# A nanobody against a cupin domain

The nanobody covers a patch of strands and loops on a cupin type-2 domain-containing protein from Actinomycetota. There, a tyrosine, a proline and a methionine offer packing surfaces beside several negatively charged glutamates.

Target: MEPQFVLFDDIRAFDLAPGVSGRPLFGEGAMLNLIEFEPGATVPSHSHEHEQLGMVLRGMQALVVDGVAHELEPFEGYVLPGGVEHSAYCGPEGALVLDVFRPVREDYRERWQVLASA

Starting nanobody: QVQLQESGGGLVQAGGSLRLSCAASGFTGTILIMGWYRQAPGKEREFVAAIYSSGRTLYADSVKGRFTISRDNAKNTVYLQMNSLKPEDTAVYYCAAFILQDGDANNYWGQGTQVTVSS

Predicted structure:
Amino acid sequence: MEPQFVLFDDIRAFDLAPGVSGRPLFGEGAMLNLIEFEPGATVPSHSHEHEQLGMVLRGMQALVVDGVAHELEPFEGYVLPGGVEHSAYCGPEGALVLDVFRPVREDYRERWQVLASA
Amino acid sequence: QVQLQESGGGLVQAGGSLRLSCAASGFTGTILIMGWYRQAPGKEREFVAAIYSSGRTLYADSVKGRFTISRDNAKNTVYLQMNSLKPEDTAVYYCAAFILQDGDANNYWGQGTQVTVSS
């Protein structure tokens, strides 16, 4: 894999959930996903084997783990071990969030590559 | 059945004050966010203020310094203290709550209360 240098605004977005979109950058062993939440948007409870790390860049994102909401302000971060069930929401200001997944979310790669982008 | 009941609206002179209240009932879970929105005639509904479960507050720029949101968790009630009211604050004010119950989080809305600010 050759080095890549990108502006995330140039990366095509794809829908993660209603009102939630991602702009992914795929590495070999890990990936970034720049996630935008419209005001009040949610991500339903789910889990995945991938370790997920992240940081809020703008607004507020909360992560719900074991029925407990963890509200995160800009520049606050988190680590979700693989297999941990979680959901997410944001407030009236929306949110911009940077997530890291290890290993690469191949399901996201396939969704992002779907010709529905046409 | 989740219910949000607003009160405290009315007619007030410019420069005056009103305090809105909204009591939430009919749920078994946790109120994650409470807030206020408003809609003036011929305009889209707009955000006014919110208070998160942590107690942090958020305000629209147009009301900062004049409005204060607070919450009484024992009563499941949110308040909006509106000071230095202007004619442009005239609107129907809606209470909103984002409530986690039975594994789901959903937004709920009140019926609205009219605030009219005369010049």

Numbering runs sequentially along each chain, without an antibody scheme. All structures and binding changes here are computational predictions, not experimental observations.

At the start, the binder's CDR1 and CDR3 loops meet target Y89, while CDR2 covers target M60, P92, E71, E73 and E93. Each design is made from, and compared with, the current lead, initially the starting nanobody.

## 1. What do Y52->F and S54->H do together?

The design scores far below the current lead, with no reliable binding pose. In CDR2, the mutations remove the hydroxyls that hydrogen-bond to target E93 (from Y52) and E71 (from S54). Either change could be responsible.

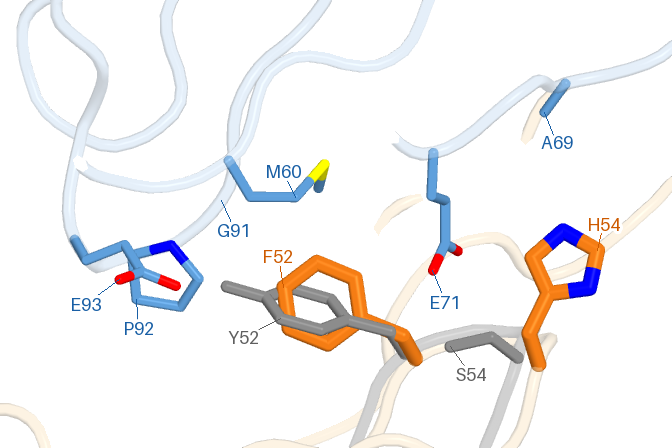
Y52->F and S54->H laid onto the earlier pose near target E71 and E93, with old side chains gray, new ones orange and target residues blue. Each close-up shows one of several predicted models, with close polar atoms joined by dashes; a bond that most other predictions lack is treated as absent in the text.

## 2. How does R56->K fare?

It scores far below the current lead. Binder R56 in CDR2 forms a salt bridge with target E73, and the variant cannot be placed confidently. Lysine keeps the positive charge, so charge alone does not explain the drop.

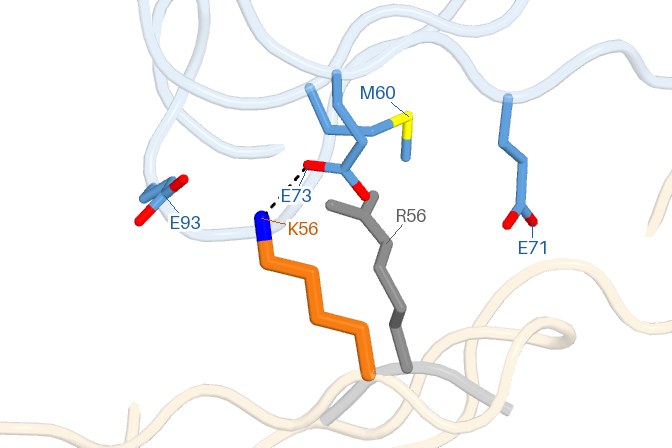
R56->K beside target E73 and E93.

## 3. What happens with A50->N?

This mutation scores far below the current lead. Binder A50 in CDR2 rests against target P92. The variant's pose is uncertain, but a larger, polar amide probably fits poorly against the proline ring.

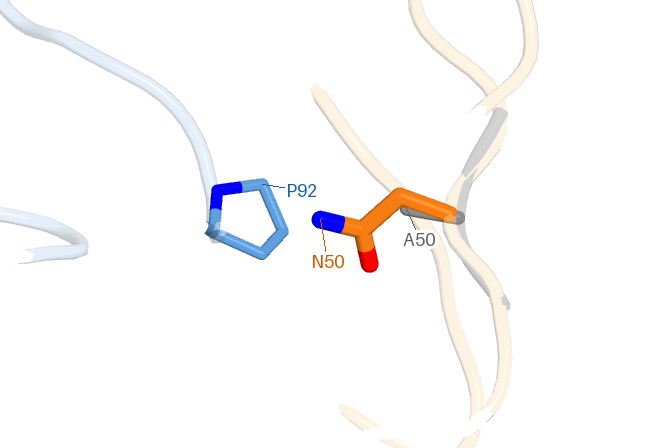
A50->N laid onto the earlier pose at target P92.

## 4. Where does F98->L land?

It scores far above the current lead and takes its place. In CDR3, F98 touches target T42 and Y89, while leucine keeps only Y89. The contacts do not explain the gain, though a smaller nonpolar side chain may fit more comfortably against the tyrosine.

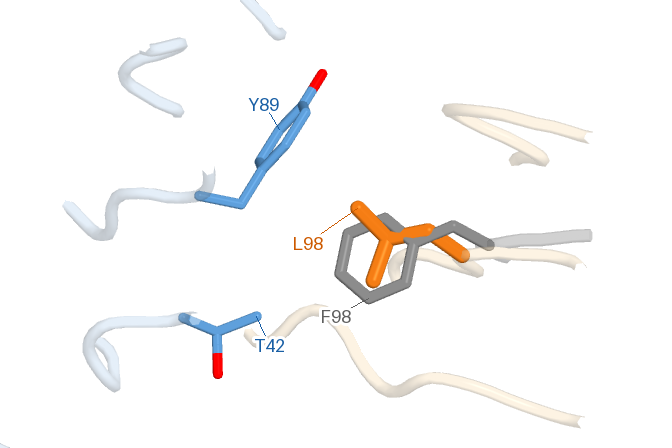
F98->L beside target T42 and Y89.

## 5. What does A105->L change?

The design scores above the current lead, and L105 is carried forward with L98. Alanine at this CDR3 position only grazes target T42. Leucine reaches both T42 and Y89, plausibly burying more nonpolar surface.

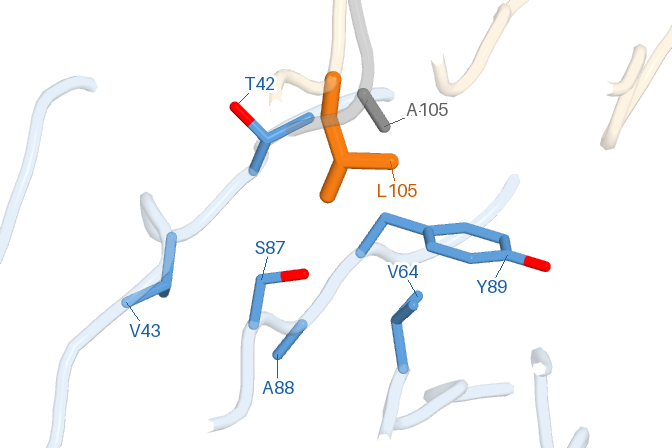
A105->L near target T42, V64 and Y89.

## 6. How does Y52->Q compare?

Glutamine scores far below the current lead. Binder Y52 lies against target M60, G91 and P92 and hydrogen-bonds to E93. Q52 touches E71 instead, and binder S54 loses its backbone hydrogen bond to that glutamate. A flexible amide seems a poor substitute for the broad ring.

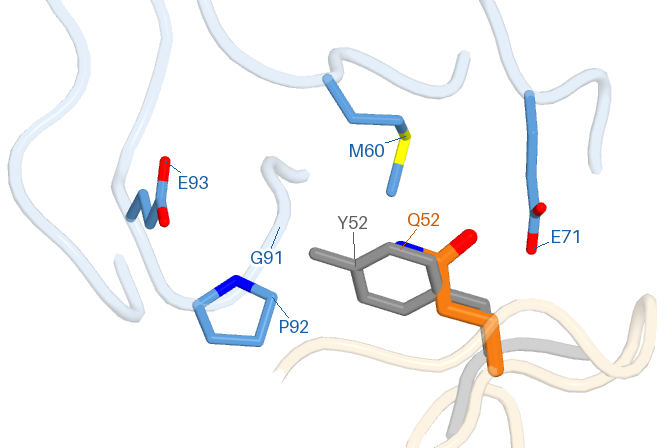
Y52->Q among target M60, E71, P92 and E93.

## 7. What comes of pairing Y52->S with R56->H?

The pair scores far below the current lead and yields no dependable pose. Serine lacks the ring that covers target M60 and P92, while mostly neutral histidine is unlikely to keep the salt bridge to target E73. Their effects cannot be separated.

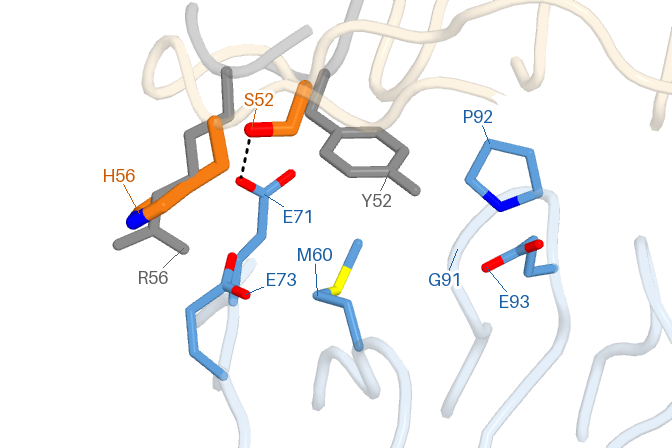
Y52->S and R56->H near target M60, E73 and P92.

## 8. What is the effect of S54->R?

Arginine scores below the current lead. Binder S54 hydrogen-bonds to target E71 through backbone and side chain. R54 bonds to E71's backbone, lies against E71 and E73, and forms a salt bridge with target E76. New contacts appear elsewhere, but binder L32 and I33 leave target Y89 and binder A50 leaves target P92, which may outweigh the gains.

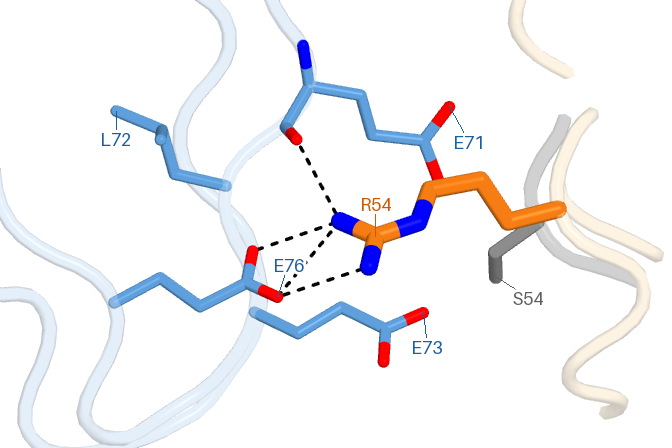
S54->R near target E71, E73 and E76, with the old binder laid onto the new pose.

## 9. How do L58->A and L105->A fare together?

They score far below the current lead. Shortening these leucines removes CDR2 packing against target P92 and E93 and CDR3 packing against target T42 and Y89. Binder Y52 also loses its hydrogen bond to E93, and binder L100 its contact with target V64.

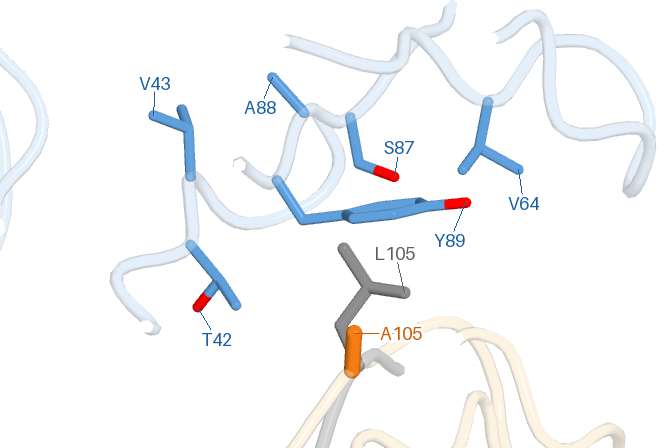
L105->A near target T42 and Y89.

## 10. What about L58->A alone?

It scores below the current lead, by less than the pair does. Binder A58 only brushes target E93, and binder L100 again leaves target V64. The comparison suggests that both leucines contribute.

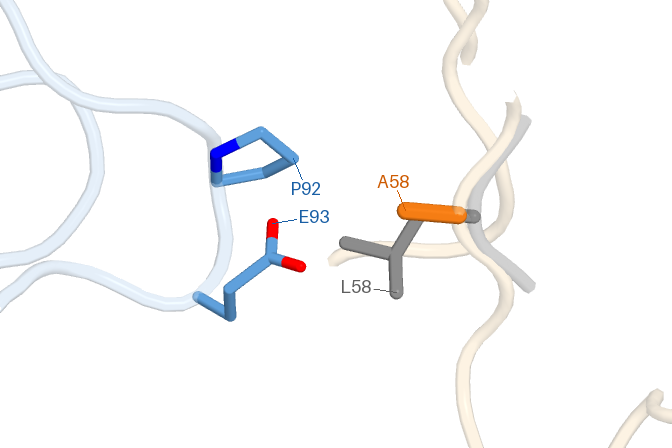
L58->A beside target P92 and E93.

## 11. Where does L58->Y land?

Tyrosine scores far below the current lead. It keeps leucine's contact with target P92 but not E93. Binder Y52 trades its E93 hydrogen bond for contacts with target Y89 and C90, and binder A50 loses P92. The larger ring may displace its neighbors.

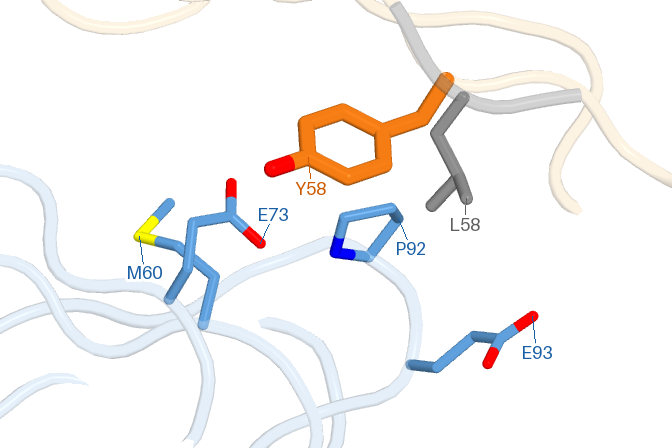
L58->Y near target P92 and E93.

## 12. What happens with S53->L and R56->K?

Together they score above the current lead, and both are carried forward. Binder L53 keeps the backbone hydrogen bond to target E71 but gives up serine's side-chain bond. Binder K56 retains the salt bridge to target E73 and adds another to E93.

Neither mutation can take sole credit. R56->K alone fares much worse in design 2, so its effect appears to depend on L53, the CDR3 mutations, or both.

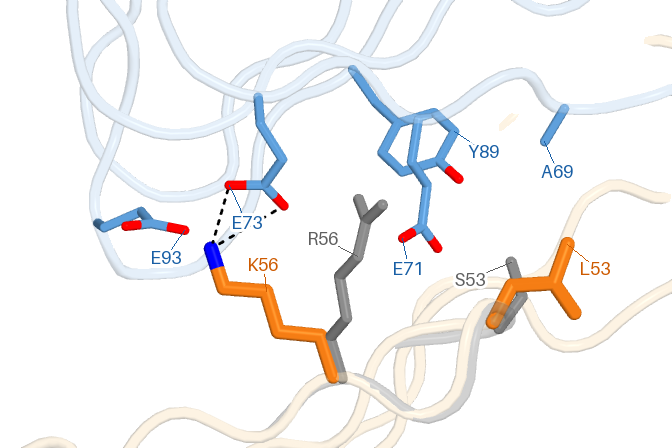
S53->L and R56->K near target E71, E73 and E93.

## 13. How does L58->H compare?

This design scores below the current lead. Histidine touches and hydrogen-bonds to target E93 but lacks leucine's packing against P92. Binder Y52 loses its own E93 bond, and binder K56 its packing against target E73. The new polar contact apparently does not compensate.

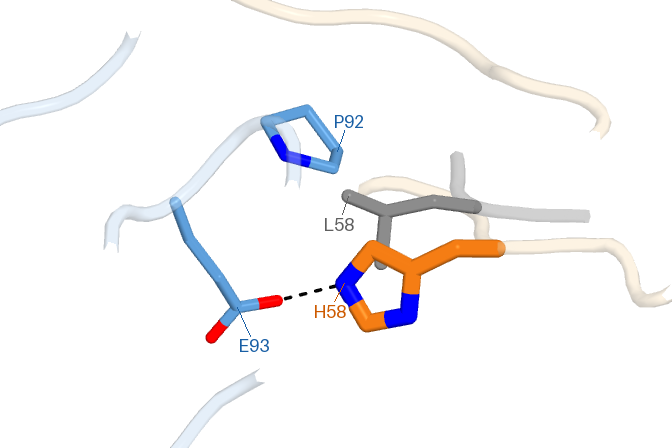
L58->H beside target P92 and E93.

## 14. What do Y52->V and K56->R do together?

The combination scores below the current lead. Valine keeps contact with target M60 and E71 but loses G91, P92 and the E93 hydrogen bond. Arginine pairs with target E73 alone. Both mutations withdraw from E93, so either may contribute.

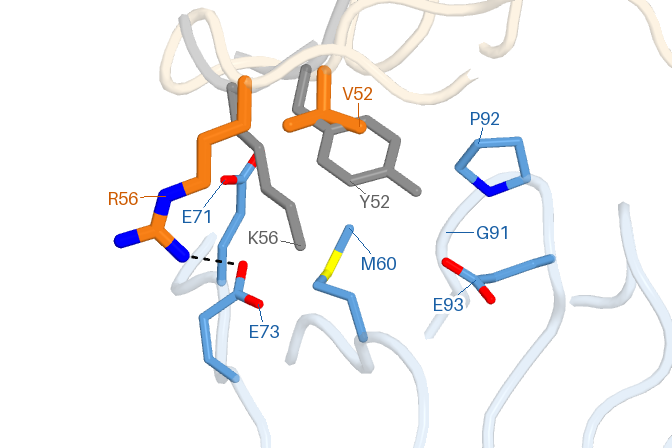
Y52->V and K56->R near target M60, E73, P92 and E93.

## 15. What does L32->W change?

Tryptophan scores far below the current lead. Binder L32 in CDR1 rests against target Y89, whereas W32 also reaches Q61, A62, E71 and C90. The pose shifts, breaking the binder's I33 contact with target Y89, A50 contact with P92 and Y52 hydrogen bond to E93. The added bulk seems to cost the wider fit.

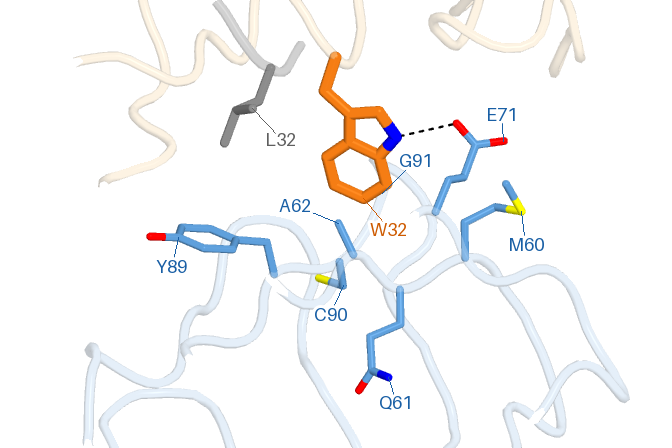
L32->W among target Q61, A62, E71 and Y89.

## 16. What is the effect of N106->D?

It scores about level with the current lead, which stays. Neither side chain at this CDR3 position touches the target consistently, which probably explains why the added charge matters little.

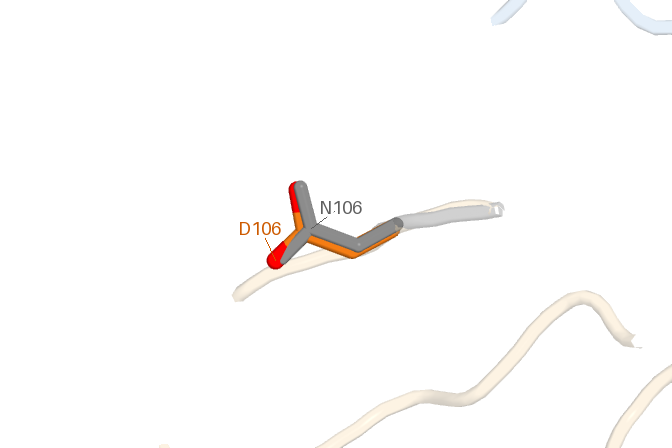
N106->D, with no target residue close enough to draw.

## 17. How does A50->L fare?

The design scores far below the current lead and has no trustworthy pose. Nonpolar leucine does poorly where alanine meets target P92, as polar asparagine does, pointing to size as the likely limit.

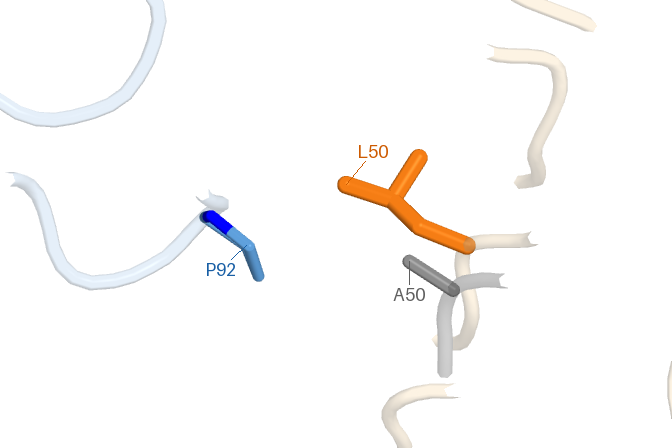
A50->L beside target P92.

## 18. What comes of pairing I33->Q with A50->I?

These mutations score far below the current lead, leaving the pose unresolved. Glutamine puts a polar group where I33 in CDR1 meets target Y89, and isoleucine adds bulk beside target P92. Crowding at binder position 50 would match the earlier designs, but neither effect is isolated.

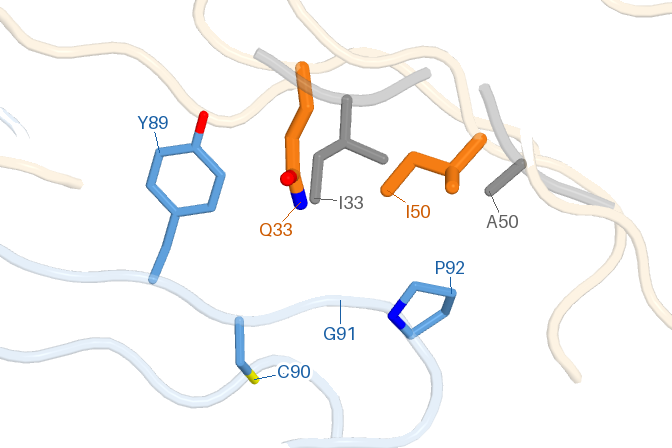
I33->Q and A50->I near target Y89 and P92.

## Which design comes out on top?

Design 12, carrying S53->L, R56->K, F98->L and A105->L, scores far above the start and has a confidently predicted interface.

Final nanobody: QVQLQESGGGLVQAGGSLRLSCAASGFTGTILIMGWYRQAPGKEREFVAAIYLSGKTLYADSVKGRFTISRDNAKNTVYLQMNSLKPEDTAVYYCAALILQDGDLNNYWGQGTQVTVSS

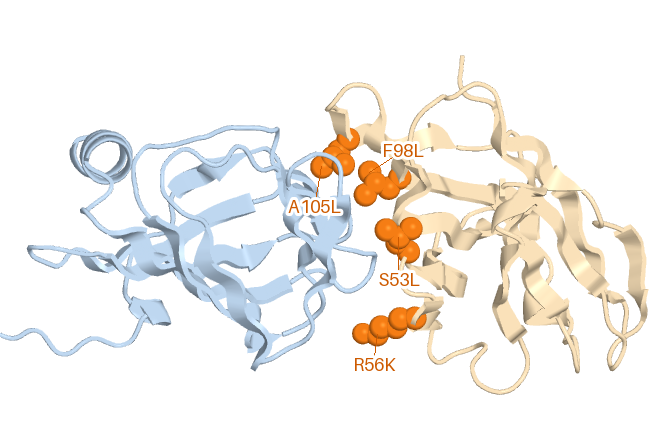
The final complex, with the target pale blue, the binder pale orange and side chains that differ from the start as orange spheres.

## What does this target want from a binder?

Around target Y89, the predictions favor medium-sized aliphatic side chains: binder L32, I33, L98 and L105. Around target P92, they favor a small A50, an aromatic Y52 whose hydroxyl reaches target E93, and leucine at 58. Binder F47 and L100 also touch the target but are untested.

Along the target's glutamates, the favored arrangement has binder S54 and the backbone of L53 hydrogen-bonding to E71, with binder K56 bridging E73 and E93. That lysine is supported only alongside the other retained mutations.

For predicted binding, avoid enlarging binder position 50, replacing Y52 or L58, putting arginine at 54, or placing bulky aromatics at 32 or 98. Extra local contacts appear to help little when they disturb the packing around target Y89 and P92.